The binder covers a patch of 7,8-dihydroneopterin aldolase from Alteromonadaceae that is made of a short helical stretch, neighboring strands and two loops. The binder is a 67-residue helical minibinder that meets this surface with helices 1 and 3. Structures and outcomes alike are computed, and each effect reflects how a predicted interface is rated, with nothing measured.

Target sequence: MDKIYIEGLEVQSLIGVYDWERDATQRLLVDIVLFSDLQKPAYSDDVDDTLNYAEVAQAVTDVAANSQFALIEALAQAMISQVFSQFPVQKMTLKLSKPDILPTAQNVAVEFTRERKDT

Starting binder: GREERYSREELRMRKAFYARNMRWRMERYGGGDDPELNRLYEELKRTEDLDELSRLYKEFIRIFERR

Computed backbone of the complex, before any changes:
């Protein structure tokens, strides 16, 4: 099974459990793996035969911008749910990073791998 | 009575979070040569008052978003 990677996608969201964290949006990083068979688009050179990664990136960006979750787990699941609802993705991995919250760490993140339930 | 809402650890975490956010915004979206944004950034790093920390951060965001 082939993969499409979206790496280091910067998004902004109003997120966190601390009141002071919610004074403005903060940056988050999104890393996505879309699992797909890429043989058809590899031979057709037709964008309609593949997953449109630019539109996936925009969808995830919009979920972040329009949400107010406390937990990155909840935001990550909302992002995954939106991708499954808009795109013919059967399996994906999404890592949501909160790089600025812990002074002594380079990153804090959750990573989910999900398969579409409705097939 | 008086309630201890902020610990020294929370002050350090909150200050680091705000400073990282300010720095990231200036580096990613411009404004790194804006004297007022840089003044607010330097003042935020120096303050040890949580209310002042909040005020400086919100002022930075307000000015930054008008750009």
């Amino acid at each position: 099974m082939d993969k499409i990677y979206i790496e280091g996608l910067e998004v902004q969201s109003l997120i966190g459990v601390y009141d002071w964290e919610r004074d403005a949006t903060q940056r988050l990083l999104v890393d996505i793996v879309l699992f797909s068979d890429l043989q058809k688009p590899a031979y057709s050179d037709d964008v309609d035969d593949t997953l449109n990664y630019a539109e996936v990136a925009q969808a995830v960006t919009d979920v972040a911008a329009n949400s107010q979750f406390a937990l990155i787990e909840a935001l990550a699941q909302a992002m995954i749910s939106q991708v499954f609802s808009q795109f013919p993705v059967q399996k994906m991995t999404l890592k949501l990073s909160k790089p600025d919250i812990l002074p002594t760490a380079q990153n804090v993140a959750v990573e989910f791998t999900r398969e579409r339930k409705d097939t | 009575g008086r309630e201890e809402r902020y610990s020294r650890e929370e002050l350090r975490m909150r200050k680091a979070f705000y400073a990282r956010n300010m720095r990231w915004r200036m580096e990613r979206y411009g404004g790194g040569d804006d004297p007022e944004l840089n003044r607010l950034y330097e003042e935020l790093k120096r303050t040890e008052d949580l209310d002042e920390l909040s005020r400086l951060y919100k002022e930075f965001i307000r000015i930054f978003e008008r750009r």

Each trial mutates the incumbent, the best design so far, and is compared with it. Mutated positions are always the binder's, and the residues they touch are the target's.

## Trial 1

Binder F17 lies against target W20, E21, Q26, D100 and I101, while N21 grazes T25, Q26 and R27. What follows from F to W at position 17 and N to L at position 21, both in helix 1?

Result: A large predicted loss, with no reliable pose. The bigger ring may crowd an enclosed site, though leucine could also contribute.

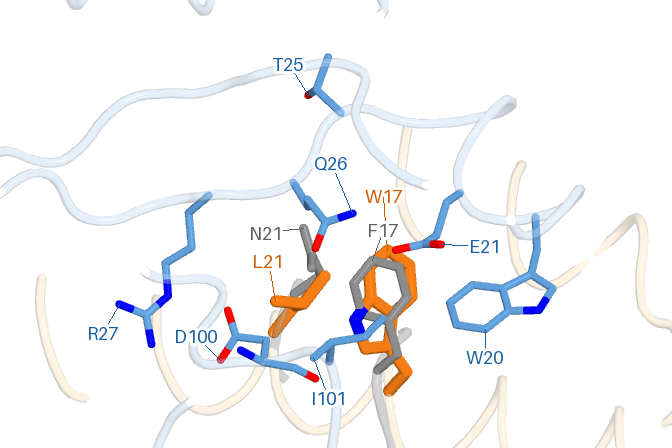
F to W at position 17 and N to L at position 21 near target W20, Q26 and I101, with old side chains gray, new ones orange and target residues blue. Only one of the repeated predictions is pictured each time, with dashes for its possible hydrogen bonds; the text goes by what most predictions agree on, which may be fewer bonds.

## Trial 2

Binder R20 touches target D100 and P103 and hydrogen-bonds to the L102 and P103 backbone. Y29 brushes target E10 and Q12, and I61 rests on A24. How do R to I at position 20, Y to H at position 29 and I to F at position 61 fare?

Result: Predicted affinity is far lower, and the binder is not placed with confidence. Isoleucine cannot make arginine's hydrogen bonds, one possible cause among these mutations.

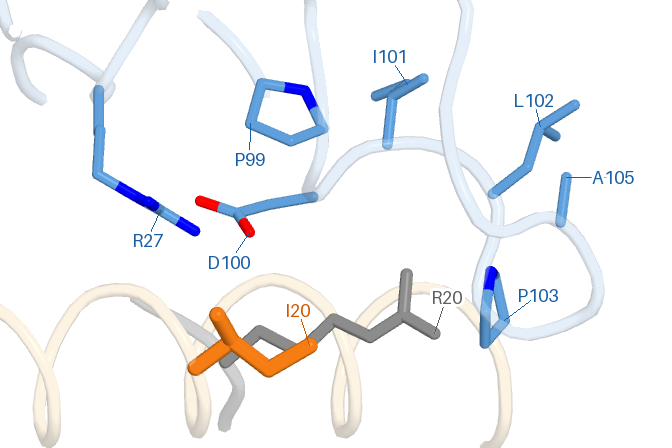
R to I at position 20 beside target D100, L102 and P103.

## Trial 3

Binder R14 leans on target W20, and R28 forms a salt bridge with target E10. What do R to Y at position 14 and R to L at position 28 do?

Result: The variant ranks far lower and has no dependable pose. Leucine cannot pair with a carboxylate, which may matter, but tyrosine's part is unresolved.

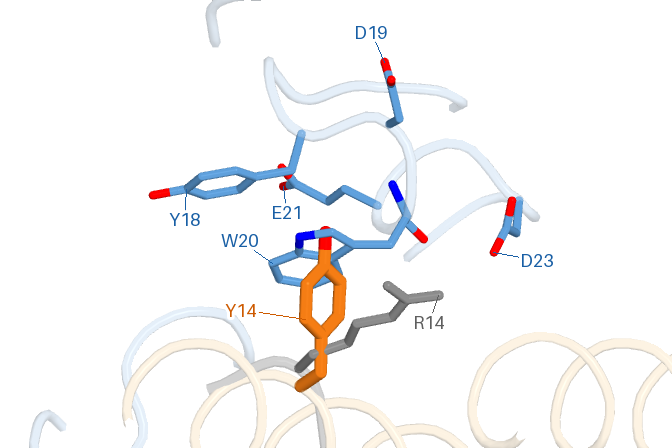
R to Y at position 14 near target D19 and W20, with the variant overlaid on the earlier design's pose.

## Trial 4

Binder E10 only skims target W20, which R14 also contacts. What comes of E to R at position 10 and R to Q at position 14?

Result: Predicted affinity is about the same, and the incumbent stays. R10 bridges to target D19, and both new side chains touch W20. Position 14 apparently can do without arginine here, and an added salt bridge need not bring a net gain.

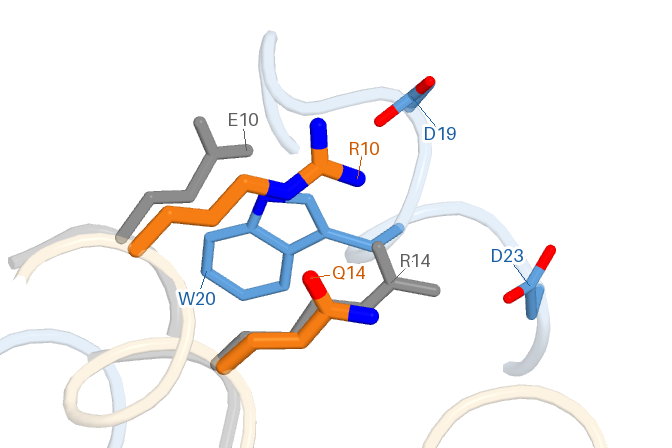
E to R at position 10 and R to Q at position 14 by target D19 and W20.

## Trial 5

Binder R25 hydrogen-bonds to both the side chain and the backbone of target T25. What is the effect of R to Q at position 25?

Result: This single mutation is predicted to destabilize the complex greatly, leaving no trustworthy pose. Glutamine can donate hydrogen bonds but is shorter and neutral, so arginine's reach or charge probably matters.

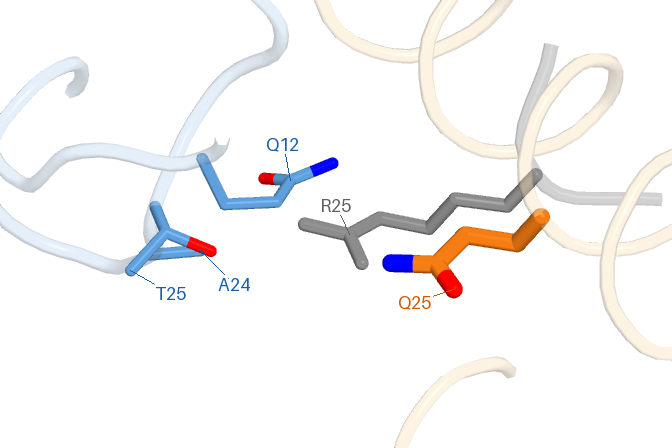
R to Q at position 25 next to target A24 and T25.

## Trial 6

Binder R14 touches target W20, A19 has no lasting contact, and R20 holds the loop from D100 to P103. Where do R to Q at position 14, A to L at position 19 and R to K at position 20 leave the design?

Result: It ranks about level, and the incumbent remains. Q14 still meets W20, L19 makes no steady contact, and K20 touches D100 without the backbone hydrogen bonds. Those bonds seem dispensable, at least with a positive side chain retained.

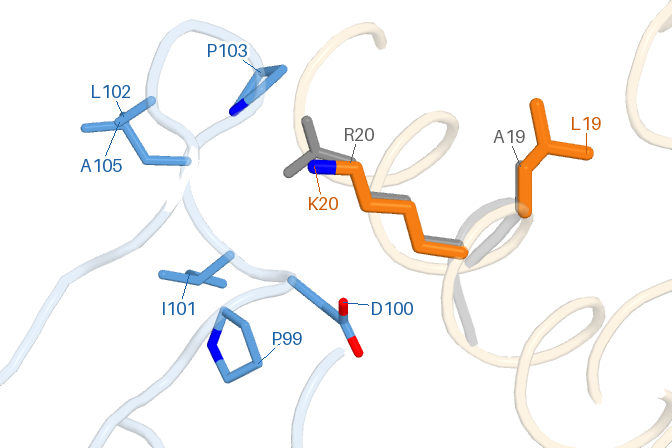
R to K at position 20 and A to L at position 19 near target D100 and P103.

## Trial 7

Binder M13 nestles against target Y18, W20 and P103, with binder E10 at the fringe of W20. What happens with E to L at position 10 and M to R at position 13?

Result: A predicted loss, with the pose uncertain. Placing a charge among these largely nonpolar rings is a plausible cause, although the leucine is not tested separately.

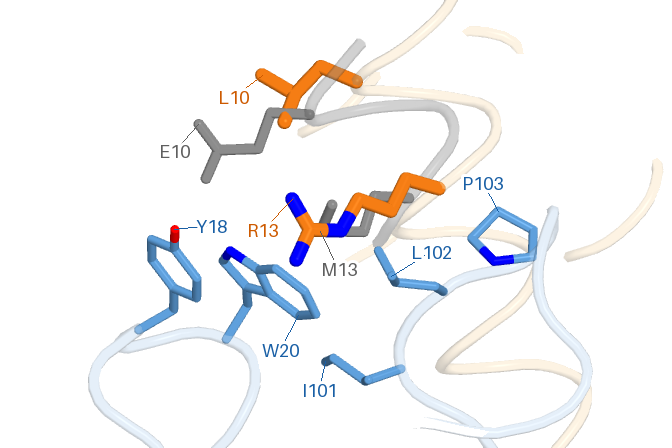
M to R at position 13 and E to L at position 10 near target Y18, W20 and P103.

## Trial 8

Binder R20 contacts the D100 loop, N21 lightly touches target T25 to R27, and R28 pairs with target E10. How does the design respond to R to K at position 20, N to V at position 21 and R to K at position 28?

Result: The set is predicted to weaken binding. K20 hydrogen-bonds to the P99 backbone, K20 and V21 touch D100, and K28 keeps the salt bridge. Binder W24 shifts from target Q12 to E10, and Y57 leaves A24. Since K20 is tolerated in trial 6, suspicion falls more on the other mutations.

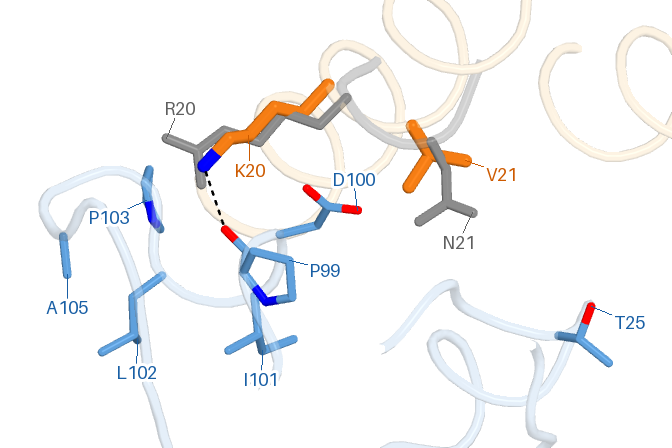
R to K at position 20 and N to V at position 21 near target T25, P99 and D100.

## Trial 9

Binder S54, in helix 3, scarcely reaches target D23. What does S to R at position 54 bring?

Result: A predicted gain, and the variant becomes the incumbent. R54 forms a salt bridge with D23, hydrogen-bonds to the D19 backbone and lies against W20, although binder Y18 loses its hydrogen bond to D23. A long, positive side chain likely suits this acidic patch by spanning a gap that serine leaves open.

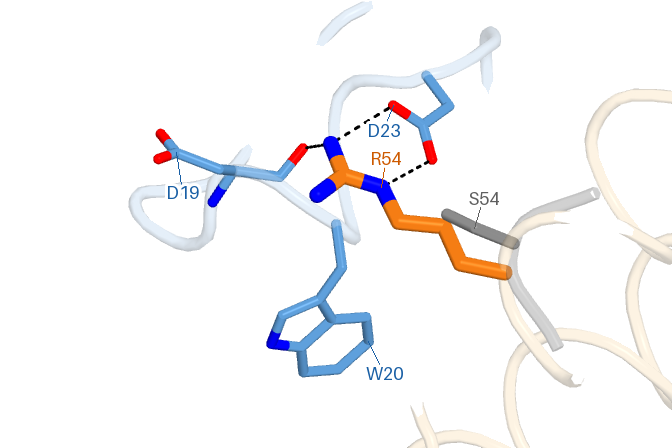
S to R at position 54 with target D19, W20 and D23.

## Trial 10

Binder S7 has no consistent target contact, and A16 just reaches target P103. How do S to R at position 7 and A to H at position 16 compare?

Result: Predicted affinity is higher, and both mutations are carried forward. H16 packs against P103, while R7 makes no steady contact. Binder R20 now bridges to D100, though it also nears the like-charged target R27. Ring packing on proline is a reasonable explanation, but it is not isolated.

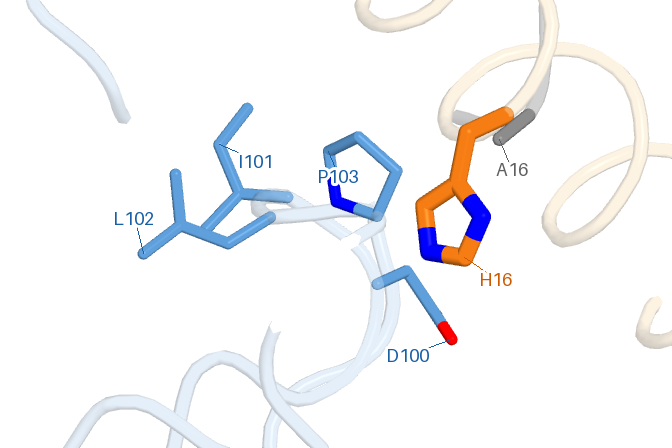
A to H at position 16 beside target D100 and P103.

## Trial 11

Binder H16 sits on target P103, loop residue G32 has no stable contact, and R54 now bridges to both D19 and D23. What follows from H to A at position 16, G to D at position 32 and R to S at position 54?

Result: The variant ranks lower. A16 still touches P103 and D32 finds no partner, but S54 gives up the salt bridges, and binder R20 loses its bridge to D100. The loss fits trial 9, though all three mutations may contribute.

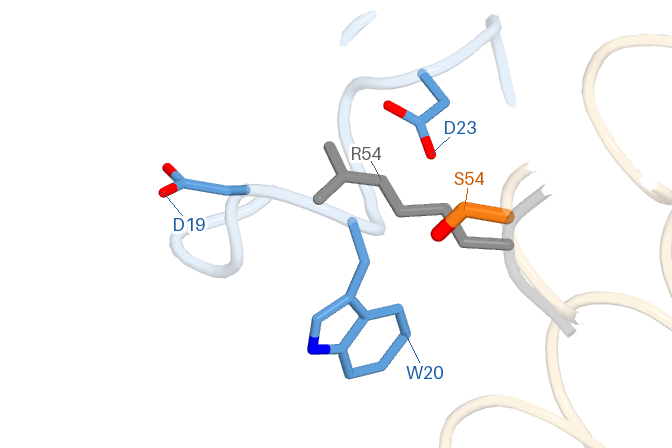
R to S at position 54 near target D19, W20 and D23.

## Trial 12

Binder H16 contacts target P103, and Y57 in helix 3 lies against D23. What do H to Y at position 16 and Y to D at position 57 produce?

Result: A large predicted loss. Y16 spreads along D100 to P103, but D57 has no steady contact, and binder Y18 and R54 lose their backbone hydrogen bonds to the target. Swapping a ring for a negative charge near D23 may be costly, or Y16 may displace the binder.

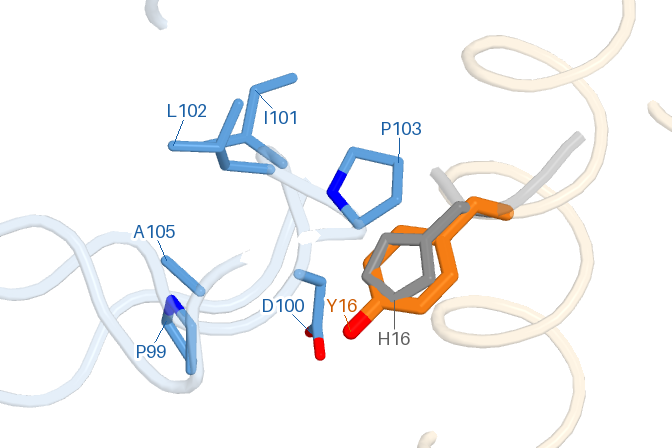
H to Y at position 16 along target D100 to P103.

## Trial 13

Binder R14 touches target W20, F17 sits among W20, E21, Q26 and I101, and K58 meets D23. What is the outcome of R to D at position 14, F to Q at position 17 and K to V at position 58?

Result: These mutations are predicted to weaken binding sharply, and no convincing pose emerges. Losing the phenyl ring may hurt, as may making the binder more negative opposite an acidic surface.

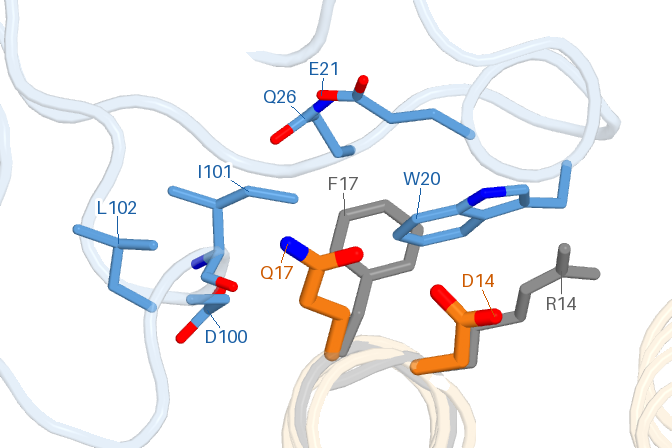
F to Q at position 17 and R to D at position 14 near target W20, E21 and I101, with the variant superimposed on the earlier design's pose.

## Trial 14

Binder F17 occupies the space between target W20 and I101, and I61 touches A24. How do F to K at position 17 and I to F at position 61 rank?

Result: Far lower, with the placement unresolved. Lysine may fill the site poorly despite the nearby acids. F61, also present in trial 2, could be too bulky.

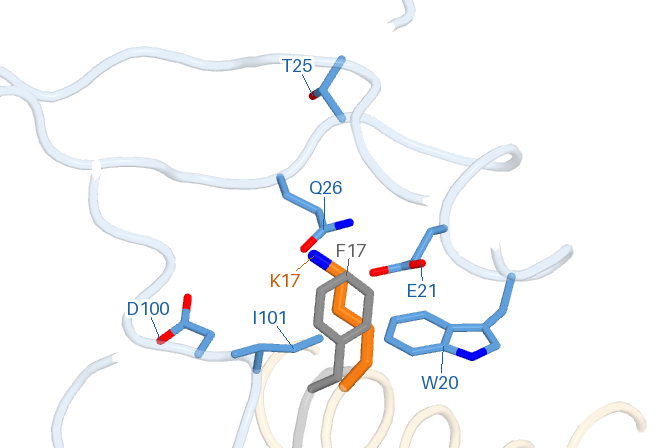
F to K at position 17 among target W20, E21 and I101.

## Trial 15

Binder F17 contacts target W20 and I101, N21 lies against Q26, and K58 touches D23. What comes of F to Y at position 17, N to Y at position 21 and K to M at position 58?

Result: Predicted affinity is much lower, and there is no reliable pose. Two tyrosines a helical turn apart may overfill the interface, and methionine removes a positive charge near D23.

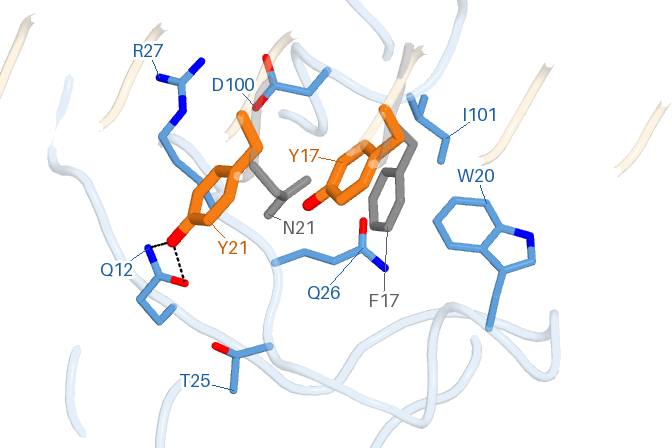
F to Y at position 17 and N to Y at position 21 near target W20, Q26 and I101.

## Trial 16

Binder R12 touches target P103, E43 in helix 2 has no regular contact, and Y57 meets D23. What happens with R to F at position 12, E to A at position 43 and Y to F at position 57?

Result: The combination is predicted to stabilize the complex and becomes the incumbent. F12 rests on P103, F57 covers D23 and A24, and A43 has no steady contact. New hydrogen bonds join binder H16 to the D100 backbone, N21 to the T25 backbone and Y18 to D23. Nonpolar rings may seat both contacting helices better, but no single mutation can be credited.

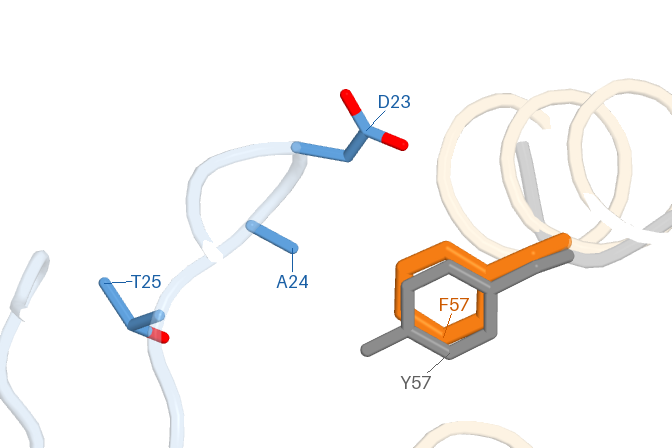
Y to F at position 57 beside target D23 and A24.

## Trial 17

Binder R20 bridges to target D100, while W24 lies across target E10, Q12, Q26 and R27 and hydrogen-bonds to that E10. What do R to Y at position 20 and W to A at position 24 do?

Result: The design ranks far lower and lacks a credible pose. Alanine cannot cover the strands as tryptophan does, and tyrosine cannot form the salt bridge. Either change could be responsible.

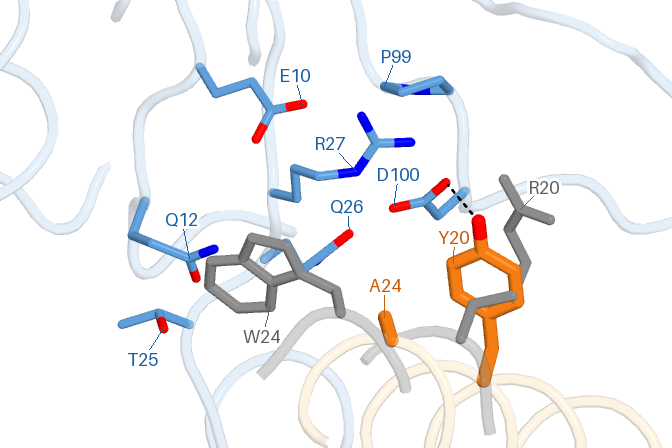
W to A at position 24 and R to Y at position 20 near target E10, R27 and D100.

## Trial 18

Binder F17 touches target W20, E21, Q26, D100 and I101, R20 pairs with D100, and I61 contacts A24. How do F to M at position 17, R to N at position 20 and I to G at position 61 fare?

Result: A large predicted loss. M17 keeps most of the ring's neighbors, N20 hydrogen-bonds to the D100 backbone without a salt bridge, and G61 loses A24. Binder H16 and Y18 lose backbone hydrogen bonds to the target. The fit may loosen overall, and glycine can also destabilize a helix.

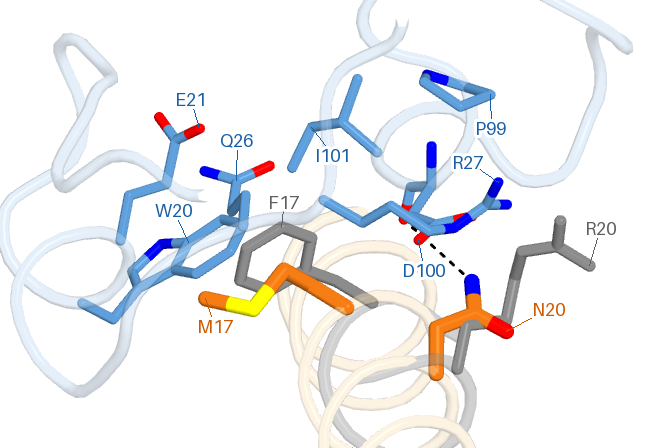
F to M at position 17 and R to N at position 20 near target W20, D100 and I101.

## Trial 19

Binder H16 touches target P103 and hydrogen-bonds to the D100 backbone, and K58 lies against D23. What follows from H to L at position 16 and K to Y at position 58?

Result: The pair is predicted to weaken binding greatly. L16 keeps P103 but cannot make the hydrogen bond, while Y58 hydrogen-bonds to D23. Binder F17 pulls away from D100 and I101, and binder Y18 loses its bond to the W20 backbone. The new side chains may shift helix 1 out of its seat.

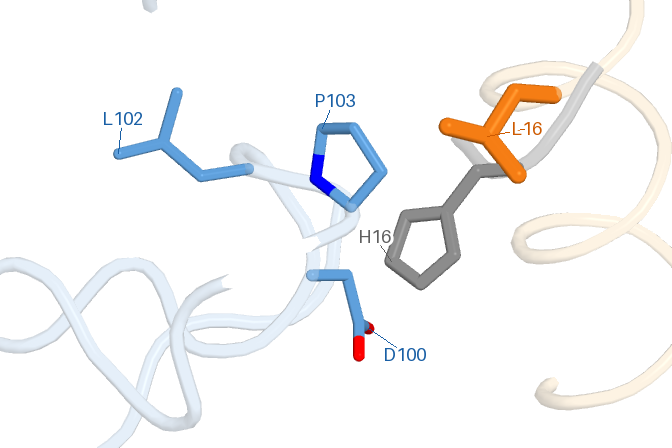
H to L at position 16 beside target D100 and P103.

## The final design

The best design is the incumbent from trial 16, which ranks far higher than the start and has a confidently predicted interface. It carries R7, F12, H16, A43, R54 and F57.

Final binder: GREERYRREELFMRKHFYARNMRWRMERYGGGDDPELNRLYEALKRTEDLDELRRLFKEFIRIFERR

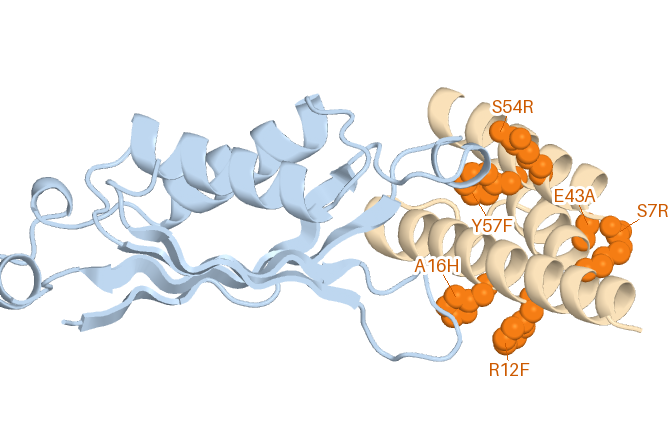
The final complex, with the target pale blue, the binder pale orange and side chains that differ from the start as orange spheres.

## What this target wants

The predictions favor long, positive side chains facing the target's acids and hydrogen-bonding groups. The clearest cases, each tested alone, are binder R54 at target D19 and D23 and binder R25 at target T25. Binder R20 at D100, R28 at target E10 and K58 at D23 follow the pattern, on weaker evidence.

They also favor well-fitted rings and nonpolar side chains: binder F17 between target W20 and I101, M13 against W20 and P103, F12 and H16 on P103, W24 across the strands, and F57 and I61 at A24. Binder Y18 adds hydrogen bonds to the W20 backbone and D23. Positions 10, 14 and 19 appear more forgiving.

The predictions argue against shortening R25 to glutamine, replacing F17, putting a charge at position 13, shrinking W24 or bringing acids toward D19 and D23. Apart from R25, these cautions rest on combined mutations, so the individual causes remain inferences.